Antibody side chains at the surface of an HMA domain

An arginine stands among glutamates and aspartates on one helix of the target, an HMA domain-containing protein, putting a positive charge in an acidic neighbourhood. The binder is an antibody Fv that spans this helix, a second helix and the nearby loops.

Target sequence: MEHIEIRIDGMSCGGCVASVTRALQAVDGVKTVSVTLDPPQARVDFDAADTDAAEIERAVEDAGYDVIR

Starting design: VH: EVQLVQSGAEVKKPGASVKVSCKASGYDFASHVMHWVRQAPGQGLEWIGGIIPRVDFTFYRRKFQGRVTMTADTSTSTVYMELSSLRSEDTAVYYCARLSVNRVRPRNYWGQGTLVTVSS VL: DVQVTQSPSSLSASVGDRVTITCRSSQSLPRSGGRYRLSWYLHKPGKAPQLLIYETSSRASGVPDRFSGSGSGTDFTLTISSLQPEDFATYYCQQHNLFGYTFGQGTKVEIK

In silico complex, binder last:
């Protein structure tokens, strides 16, 4: 079980939180997702055998938001 | 070893509903998308939709919106796909499948298929 | 929904032939790390579909190197460099985006 925190740019509303949450929940091997607006970030627990940080960040970008590194 | 075992063949009349089950074993059922795909006689593979069991979130191909319902029972590691208002063109073999195609670990596990025949 | 269309719908070829199948998507596919989420499957009657290629060009485990994939944007190809008797099957491309998966209509490869 691994954990990542992803800072997200362009996420300013509750609908954005829901969209990012669903995108991350759809990543195969993700266990838990918590998305907040303040600070704008996602906290994700996942199984490293099934996915990695790059795939999780890709899901945020696919949902239409920028990952801040 | 990952296994996906589906319920047996069904014969239905037009207008009826069918519910196909898929029991999964050998992996963390709740955390992985389960997809449903069908193949009508002489036709190609057609994706129907998927379900994320942990959060009970479903997503369906637009063509099936309103006719398909997928549910999951995490206590039995079983996914169900129900298709209503059956027509003759719904005659097909229905598969459950794990179709992860990401770079980390592509997954390609299919159930044995369930033949659903819709005939008058 | 994104649609993918294969060409040709069927073909006949001899053992040893080079076979090329194309897949065209209705919109440019999303990519990560320079790769598109496009896969190729082999399907024989009575058997489960077998994954051949994922992420455009990566071979799945155990797939012979005569199978290769390429493409970008909307245009993708599967190539079988030297057709073998066991390659007689129907081939599907498949794309996915966030919540959508789409298979092509299939290409039946028959050994002449």
């Amino acid at each position: 079980m691994e954990h990542i925190e992803i800072r997200i740019d362009g996420m300013s509303c509750g609908g954005c939180v829901a969209s990012v949450t669903r995108a991350l929940q759809a990543v195969d091997g993700v266990k838990t997702v918590s998305v907040t607006l303040d600070p704008p970030q996602a906290r994700v627990d996942f199984d490293a055998a099934d996915t990695d940080a790059a795939e999780i960040e890709r899901a945020v970008e696919d949902a239409g938001y920028d990952v801040i590194r | 070893e990952v296994q996906l075992v589906q319920s047996g063949a069904e014969v239905k009349k037009p207008g009826a509903s069918v519910k196909v089950s898929c029991k999964a074993s050998g992996y963390d059922f709740a955390s992985h998308v389960m997809h449903w795909v069908r193949q009508a006689p002489g036709q190609g593979l057609e994706w129907i939709g998927g379900i994320i069991p942990r959060v009970d979130f479903t997503f369906y191909r637009r063509k099936f919106q309103g006719r398909v319902t997928m549910t999951a029972d995490t206590s039995t590691s079983t996914v169900y796909m129900e298709l209503s208002s059956l027509r003759s063109e719904d005659t097909a073999v229905y598969y459950c499948a794990r179709l992860s195609v990401n770079r980390v670990r592509p997954r390609n596990y299919w159930g044995q298929g369930t033949l659903v025949t819709v005939s008058s | 929904d994104v649609q993918v269309t294969q060409s040709p719908s069927s073909l006949s070829a001899s053992v040893g032939d080079r076979v090329t199948i194309t897949c065209r998507s209705s919109q440019s596919l999303p990519r990560s790390g320079g790769r598109y989420r496009l896969s190729w499957y082999l399907h024989k009657p009575g058997k489960a579909p077998q994954l051949l290629i994922y992420e455009t060009s990566s071979r799945a485990s155990g797939v012979p190197d005569r199978f290769s994939g390429s493409g970008s944007g909307t245009d993708f190809t599967l190539t079988i460099s030297s057709l073998q008797p066991e390659d007689f099957a129907t081939y599907y491309c498949q794309q996915h985006n966030l919540f959508g998966y789409t298979f092509g209509q299939g290409t039946k490869v028959e050994i002449k």

Every structure and effect here comes from a model that predicts and rates the interface, not from measurement. Antibody residues carry H: for the heavy chain or L: for the light chain, and target residues have no prefix. Numbering is sequential along each chain. Each trial is compared with the baseline, the best design so far.

Trial 1, H:Ser31→Thr + L:Glu55→Asn, ranks lower than the starting design. In CDR-H1, threonine keeps serine's hydrogen bond to Lys31 but loses the backbone hydrogen bond with Gly29. In CDR-L2, the neutral asparagine gives up a salt bridge with Arg58 and finds no lasting partner. Either loss could be responsible.

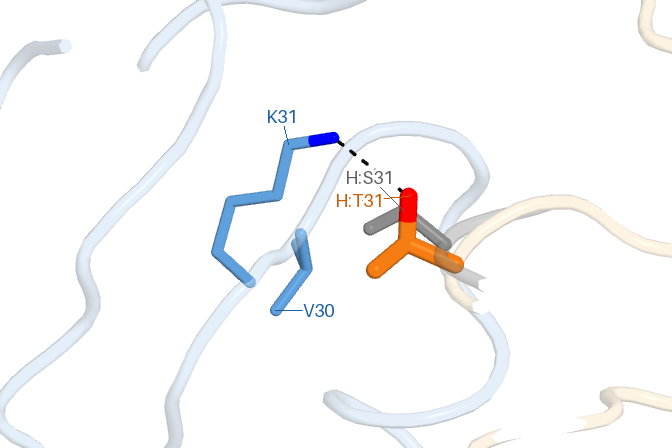
H:Ser31→Thr beside Val30 and Lys31, with the old side chain gray, the new one orange and target residues blue. Only one of the repeated predictions is pictured each time, with dashes for its possible hydrogen bonds; the text follows the consensus of the predictions, so the two can differ.

Trial 2 makes H:His32→Tyr + L:Ser32→Asp, and predicted affinity is higher. Histidine hydrogen-bonds to Asp28 and Asp50. Tyrosine keeps only the Asp50 bond, but lies against both residues and Gly29. The new aspartate in CDR-L1 stays against Arg58 without serine's hydrogen bond. Broader ring contact or a complementary charge may outweigh the contacts lost here and elsewhere. Both swaps enter the baseline.

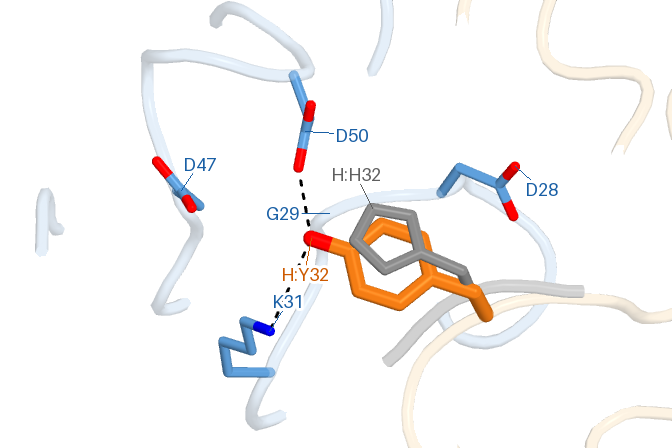
H:His32→Tyr among Asp28, Gly29 and Asp50.

In trial 3, H:Tyr32→Gln + L:Leu98→Val, the predicted effect is strongly negative. Glutamine still hydrogen-bonds to Asp50 but loses the ring's packing against it and Gly29. In CDR-L3, valine retains leucine's contact with Ala23 and adds Asp62. The missing ring seems the likelier cause, although the swaps are not separated.

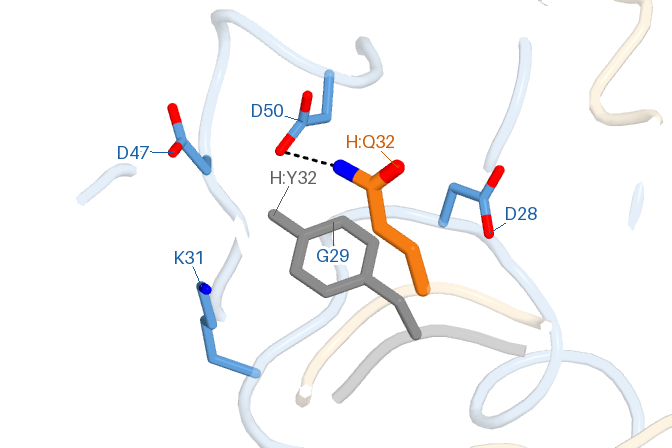
H:Tyr32→Gln near Asp28, Gly29 and Asp50.

Trial 4, H:Asn102→Val, lowers predicted affinity. Both side chains rest against Glu55 from CDR-H3, but only asparagine hydrogen-bonds to the backbone of Asp50. Valine has no polar group to offer that loop, which probably explains the drop.

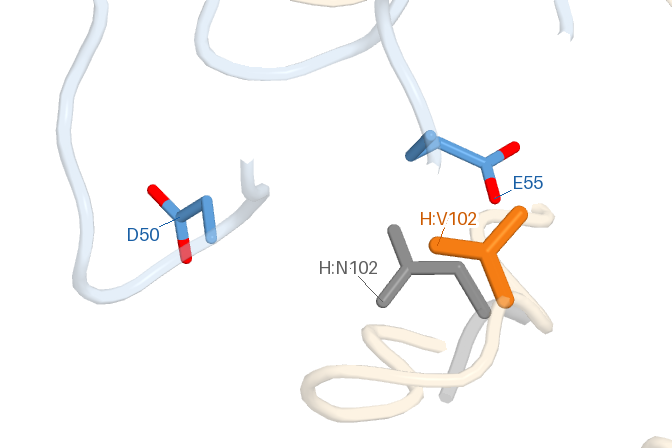
H:Asn102→Val with Asp50 and Glu55.

With H:Asn108→Ser, trial 5 ranks higher. Neither residue at this CDR-H3 position holds a contact with the target, so there is no direct explanation. Elsewhere, H:Val104 reaches Ala49, H:Arg105 meets Asp50 and H:Ser31 gains a backbone bond with Gly29, while H:Ser100 loses a hydrogen bond to Asp28 and H:Arg107 its salt bridge with Asp50. The loop may settle differently. The serine is carried forward.

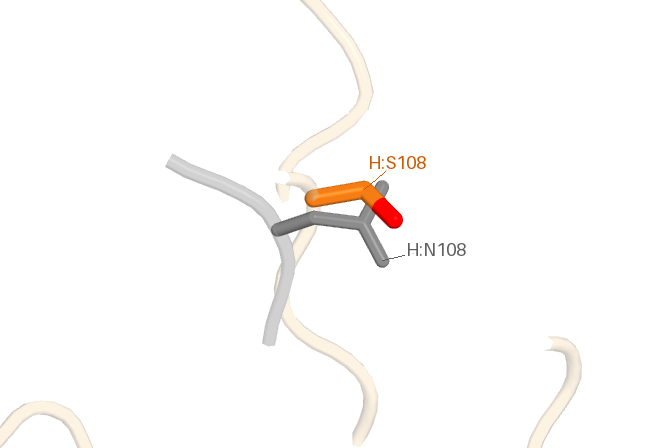
H:Asn108→Ser, with no target residue near enough to draw.

Trial 6 pairs H:Asp28→Lys + L:Phe99→Ile, and predicted affinity is far lower. In the baseline, H:Asp28 forms a salt bridge with Lys31, and L:Phe99 lies against Arg22 and Ala26. The variant cannot be placed reliably on the target, so its contacts are unknown. Repulsion between lysines and loss of the aromatic surface are both plausible causes.

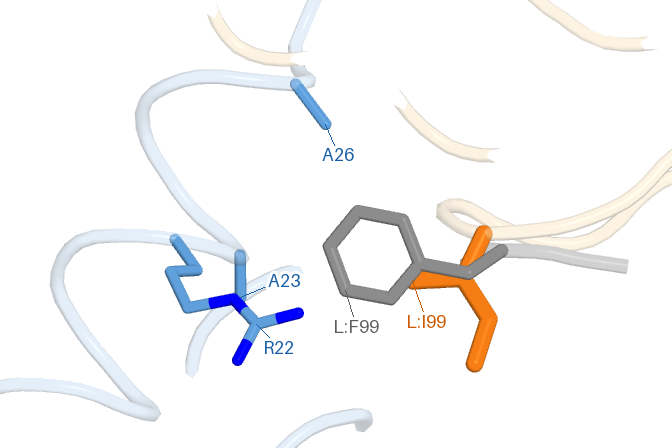
L:Phe99→Ile beside Arg22, Ala23 and Ala26.

Trial 7, H:Val33→Lys + H:Ser100→Leu, leaves predicted affinity about level. Lysine preserves valine's contact with Ala26 and its backbone bond to Asp28, and adds a hydrogen bond to the Ala26 backbone. Leucine touches Asp28 as serine does. There appears to be room for larger side chains, but no net benefit, and the baseline stands.

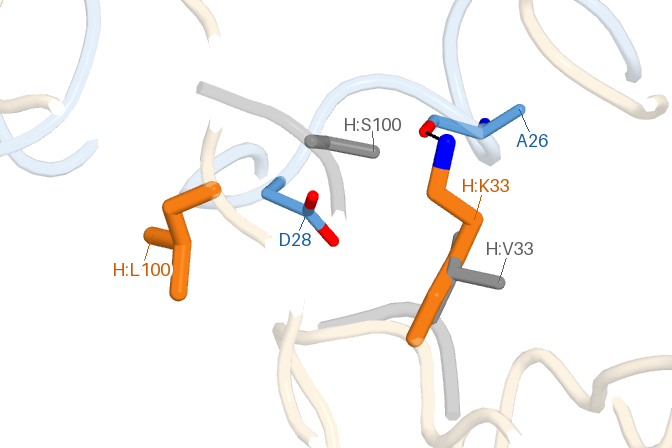
H:Val33→Lys + H:Ser100→Leu next to Ala26 and Asp28.

Trial 8 repeats H:Asn102→Val, now on the baseline containing H:Ser108, and ranks far lower. Valine again keeps the Glu55 contact and loses the bond to the Asp50 backbone. This time the packing of H:Val104 against Ala49 and H:Arg105 against Asp50 also disappears. Both arrived in trial 5, suggesting that the asparagine supports the newer loop arrangement. The cost of a swap can depend on its background.

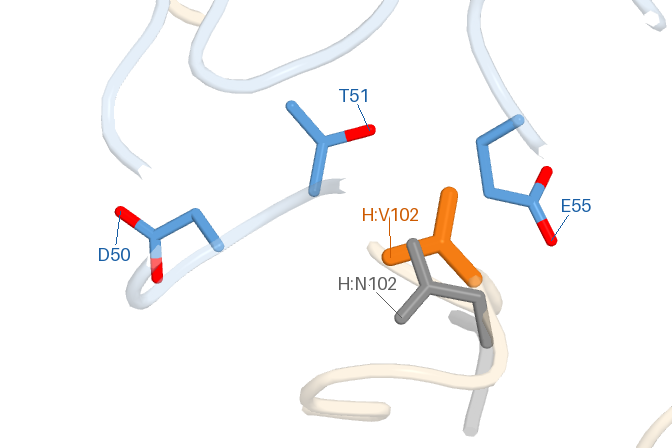
H:Asn102→Val near Asp50, Thr51 and Glu55.

For trial 9, H:Ser31→Leu + H:Arg54→Gln, the predicted effect is negative. Leucine touches Lys31 but lacks serine's hydrogen bonds to it and Gly29. In CDR-H2, glutamine keeps arginine's bond to the Lys31 backbone and removes a like charge, but no longer packs there. The salt bridge from H:Asp28 also goes. A looser hold around Lys31 seems to outweigh any relief from repulsion.

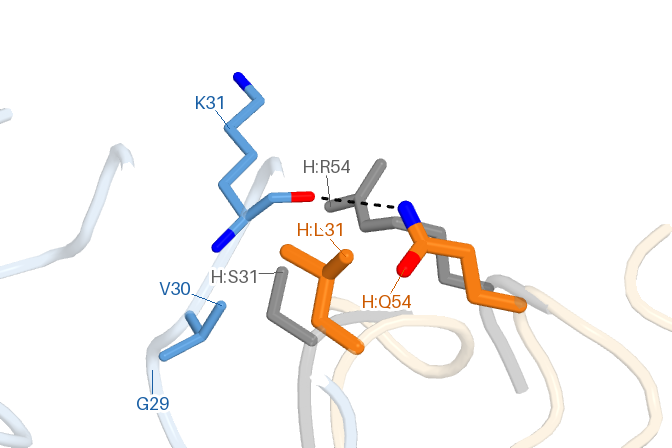
H:Ser31→Leu + H:Arg54→Gln alongside Gly29, Val30 and Lys31.

Trial 10 makes H:Val104→Ser, and predicted affinity is much lower. Valine sits against the target loop from Ala49 through Asp52, whereas serine offers only a hydrogen bond to Asp52. The salt bridge with Asp50 also passes from H:Arg105 to H:Arg107. Even an acidic loop has carbon surface to cover, and a polar bond appears to be a poor substitute for that fit.

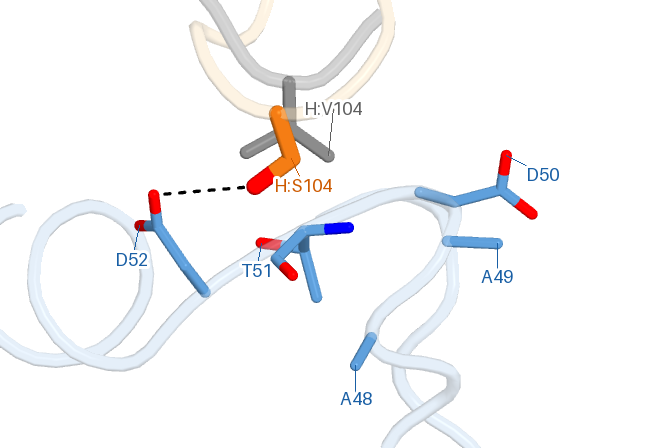
H:Val104→Ser beside the stretch from Ala48 to Asp52.

Trial 11, H:Tyr32→Arg + H:Val33→Asp, has a large negative predicted effect. Arginine forms salt bridges with Asp47 and Asp50 but loses tyrosine's contact with Gly29. Aspartate keeps the backbone bond to Asp28, yet brings a negative charge beside it and gives up valine's packing against Ala26. CDR-H2 also loses contact with Gln25. Repulsion, lost packing or both may overwhelm the new salt bridges.

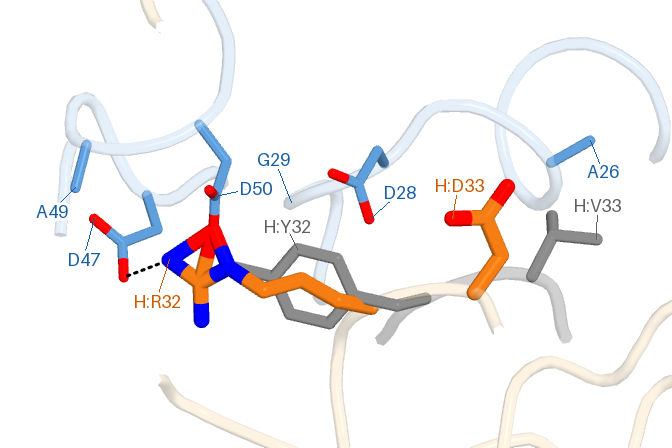
H:Tyr32→Arg + H:Val33→Asp among Ala26, Asp28, Asp47 and Asp50.

In trial 12, H:Tyr32→Phe + L:Glu55→Asp, the predicted effect is positive. Phenylalanine stays against Asp28 and Asp50 without tyrosine's hydrogen bond or Gly29 contact, so the hydroxyl looks dispensable. The shorter acid on the light chain keeps the Arg58 salt bridge and no longer lies close to the target's Glu55. That may ease repulsion, though neither swap can be credited alone. Both join the baseline.

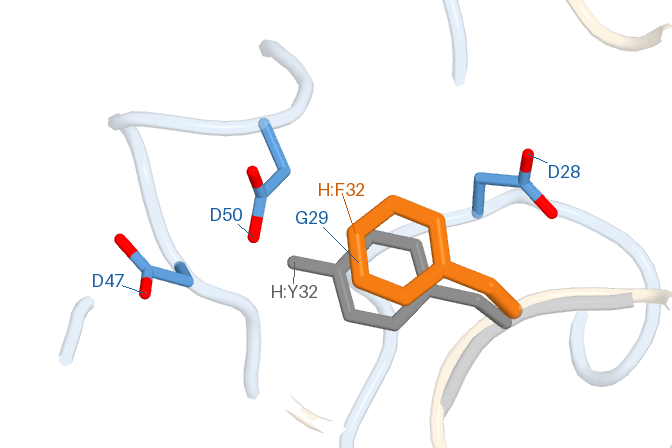
H:Tyr32→Phe with Asp28, Gly29 and Asp50.

Trial 13, L:Asp55→Ala, ranks lower. Alanine loses the salt bridge with Arg58 and makes no stable contact in its place, while L:Arg37 loses its bridge to the target's Glu55. This lone swap supports the value of an acid here, in agreement with the asparagine of trial 1.

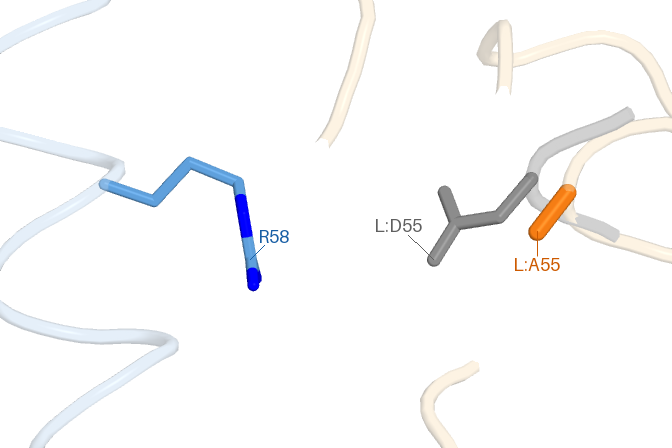
L:Asp55→Ala near Arg58.

With H:Phe57→Gln + H:Ser100→Tyr, trial 14 ranks about the same. Phenylalanine leans on Arg22, whereas glutamine only grazes it and Gln25. Tyrosine keeps serine's Asp28 contact, extends to Val27 and hydrogen-bonds to Glu55. A loss and a gain may cancel, or both may matter little. Neither swap is kept.

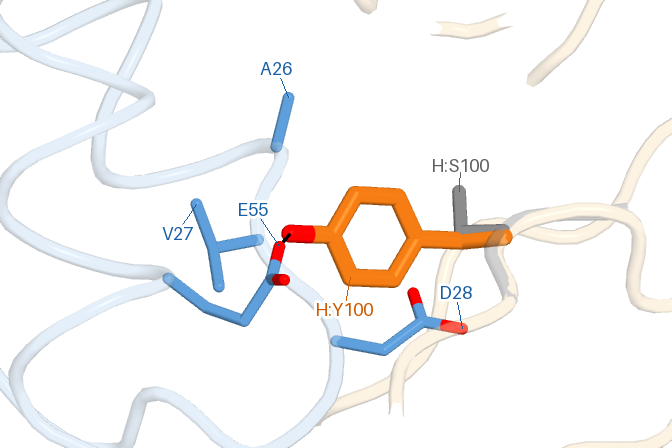
H:Ser100→Tyr beside Val27, Asp28 and Glu55.

Trial 15 combines H:Phe32→His + L:Leu98→Ile, with a roughly neutral predicted effect. Histidine covers Asp28 and Asp50 as phenylalanine does and adds a hydrogen bond to Asp50. Isoleucine matches leucine's contacts with Ala23, Asp62 and Ala63. Preserving a flat ring and an aliphatic side chain seems to preserve the fit. The baseline is unchanged.

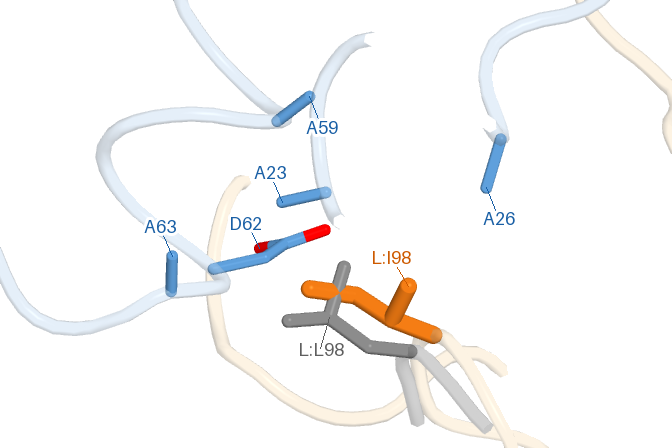
L:Leu98→Ile among Ala23, Asp62 and Ala63.

Trial 16, H:Arg98→Lys + H:Asn102→Lys, sharply lowers predicted affinity. The first swap removes a glancing contact with Asp28. H:Lys102 still bonds to the Asp50 backbone and also reaches Asp28, but leaves Glu55. As in trial 8, H:Val104 and H:Arg105 lose packing against Ala49 and Asp50. If H:Lys102 is responsible, asparagine's compact shape may matter alongside its hydrogen bond.

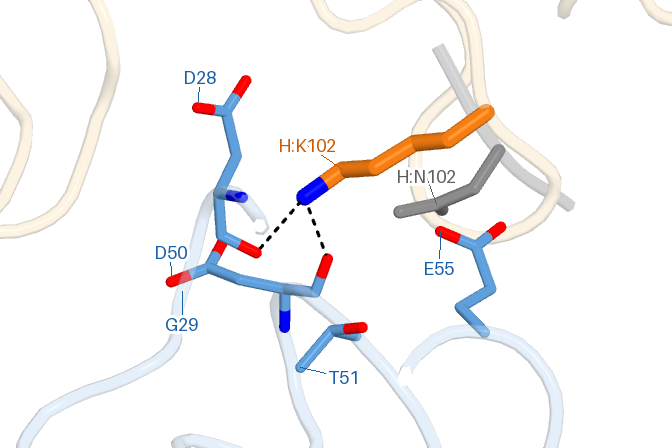
H:Asn102→Lys near Asp28, Asp50 and Glu55.

Trial 17 makes H:Ser31→Asn + H:Asn102→Lys and ranks far lower. The baseline serine bonds to Gly29 and Lys31, and the baseline asparagine to the Asp50 backbone. The prediction yields no trustworthy arrangement for the variant, so new contacts cannot explain the result. H:Lys102 is shared with trial 16, making it a suspect without isolating it.

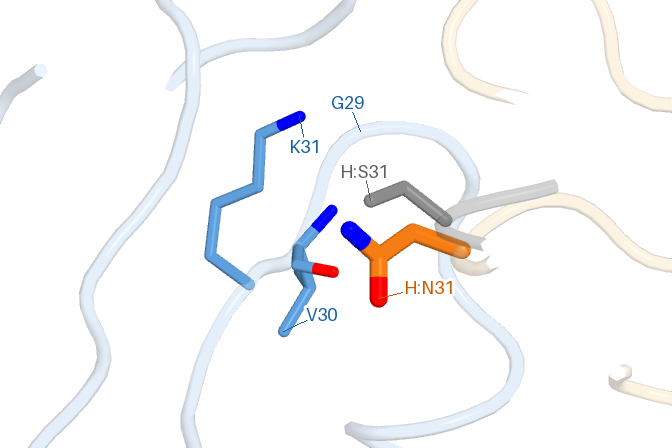
H:Ser31→Asn beside Gly29, Val30 and Lys31, with the variant laid onto the baseline's pose.

In trial 18, H:Phe32→Thr, predicted affinity is far lower. The ring covers Asp28 and Asp50, while threonine only brushes Asp28. Neighbouring H:Ser31 loses its bonds to Gly29 and Lys31, and new polar contacts from CDR-H3 evidently do not compensate. This single swap is the clearest evidence that the position favors a ring.

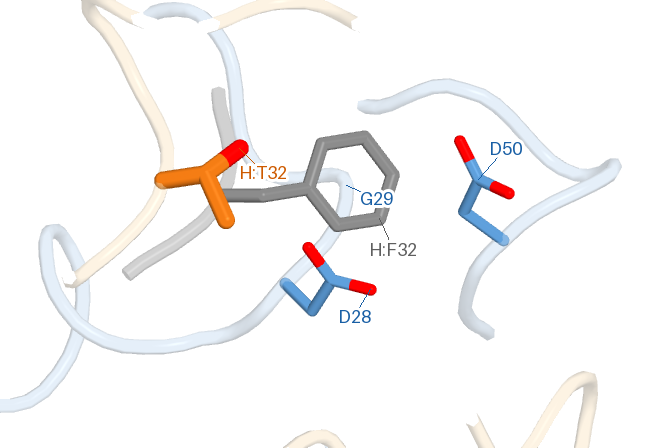
H:Phe32→Thr with Asp28, Gly29 and Asp50.

The best design is the baseline from trial 12, carrying H:His32→Phe + H:Asn108→Ser + L:Ser32→Asp + L:Glu55→Asp. It ranks far higher than the start, and its interface is predicted with confidence.

Final design: VH: EVQLVQSGAEVKKPGASVKVSCKASGYDFASFVMHWVRQAPGQGLEWIGGIIPRVDFTFYRRKFQGRVTMTADTSTSTVYMELSSLRSEDTAVYYCARLSVNRVRPRSYWGQGTLVTVSS VL: DVQVTQSPSSLSASVGDRVTITCRSSQSLPRDGGRYRLSWYLHKPGKAPQLLIYDTSSRASGVPDRFSGSGSGTDFTLTISSLQPEDFATYYCQQHNLFGYTFGQGTKVEIK

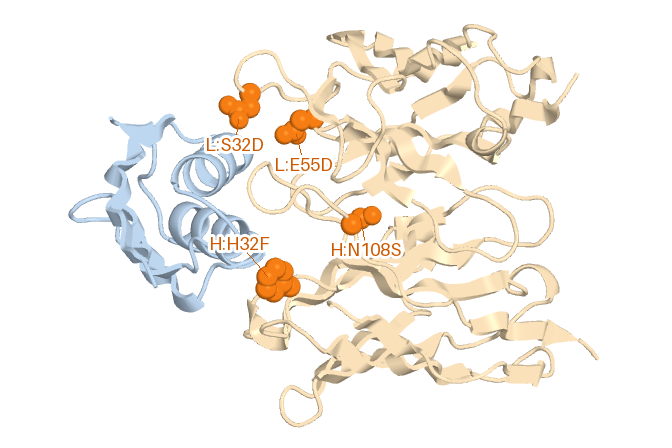
The final complex, with the target pale blue, the binder pale orange and side chains that differ from the start as orange spheres.

Against the target's acidic loops, the predictions favor close fit over simply adding positive charge. They prefer a flat ring such as H:Phe32 across Asp28 and Asp50, the compact amide of H:Asn102 at the Asp50 backbone, and nonpolar H:Val104 along Ala49 to Asp52. H:Ser108 appears to help indirectly. At Arg58 they favor an acid, most clearly L:Asp55, with L:Asp32 also forming a salt bridge in the final model.

Paired swaps suggest, less firmly, keeping acidic H:Asp28, small H:Ser31 and long H:Arg54 around Lys31, and aromatic L:Phe99 against Arg22 and Ala26. Larger replacements for H:Ser100 seem tolerated without a net gain. The changes to avoid, by these predictions, are removing the CDR-H1 ring, disturbing the CDR-H3 packing around Asp50, neutralizing L:Asp55 and, probably, adding like charges beside Asp28 or Lys31.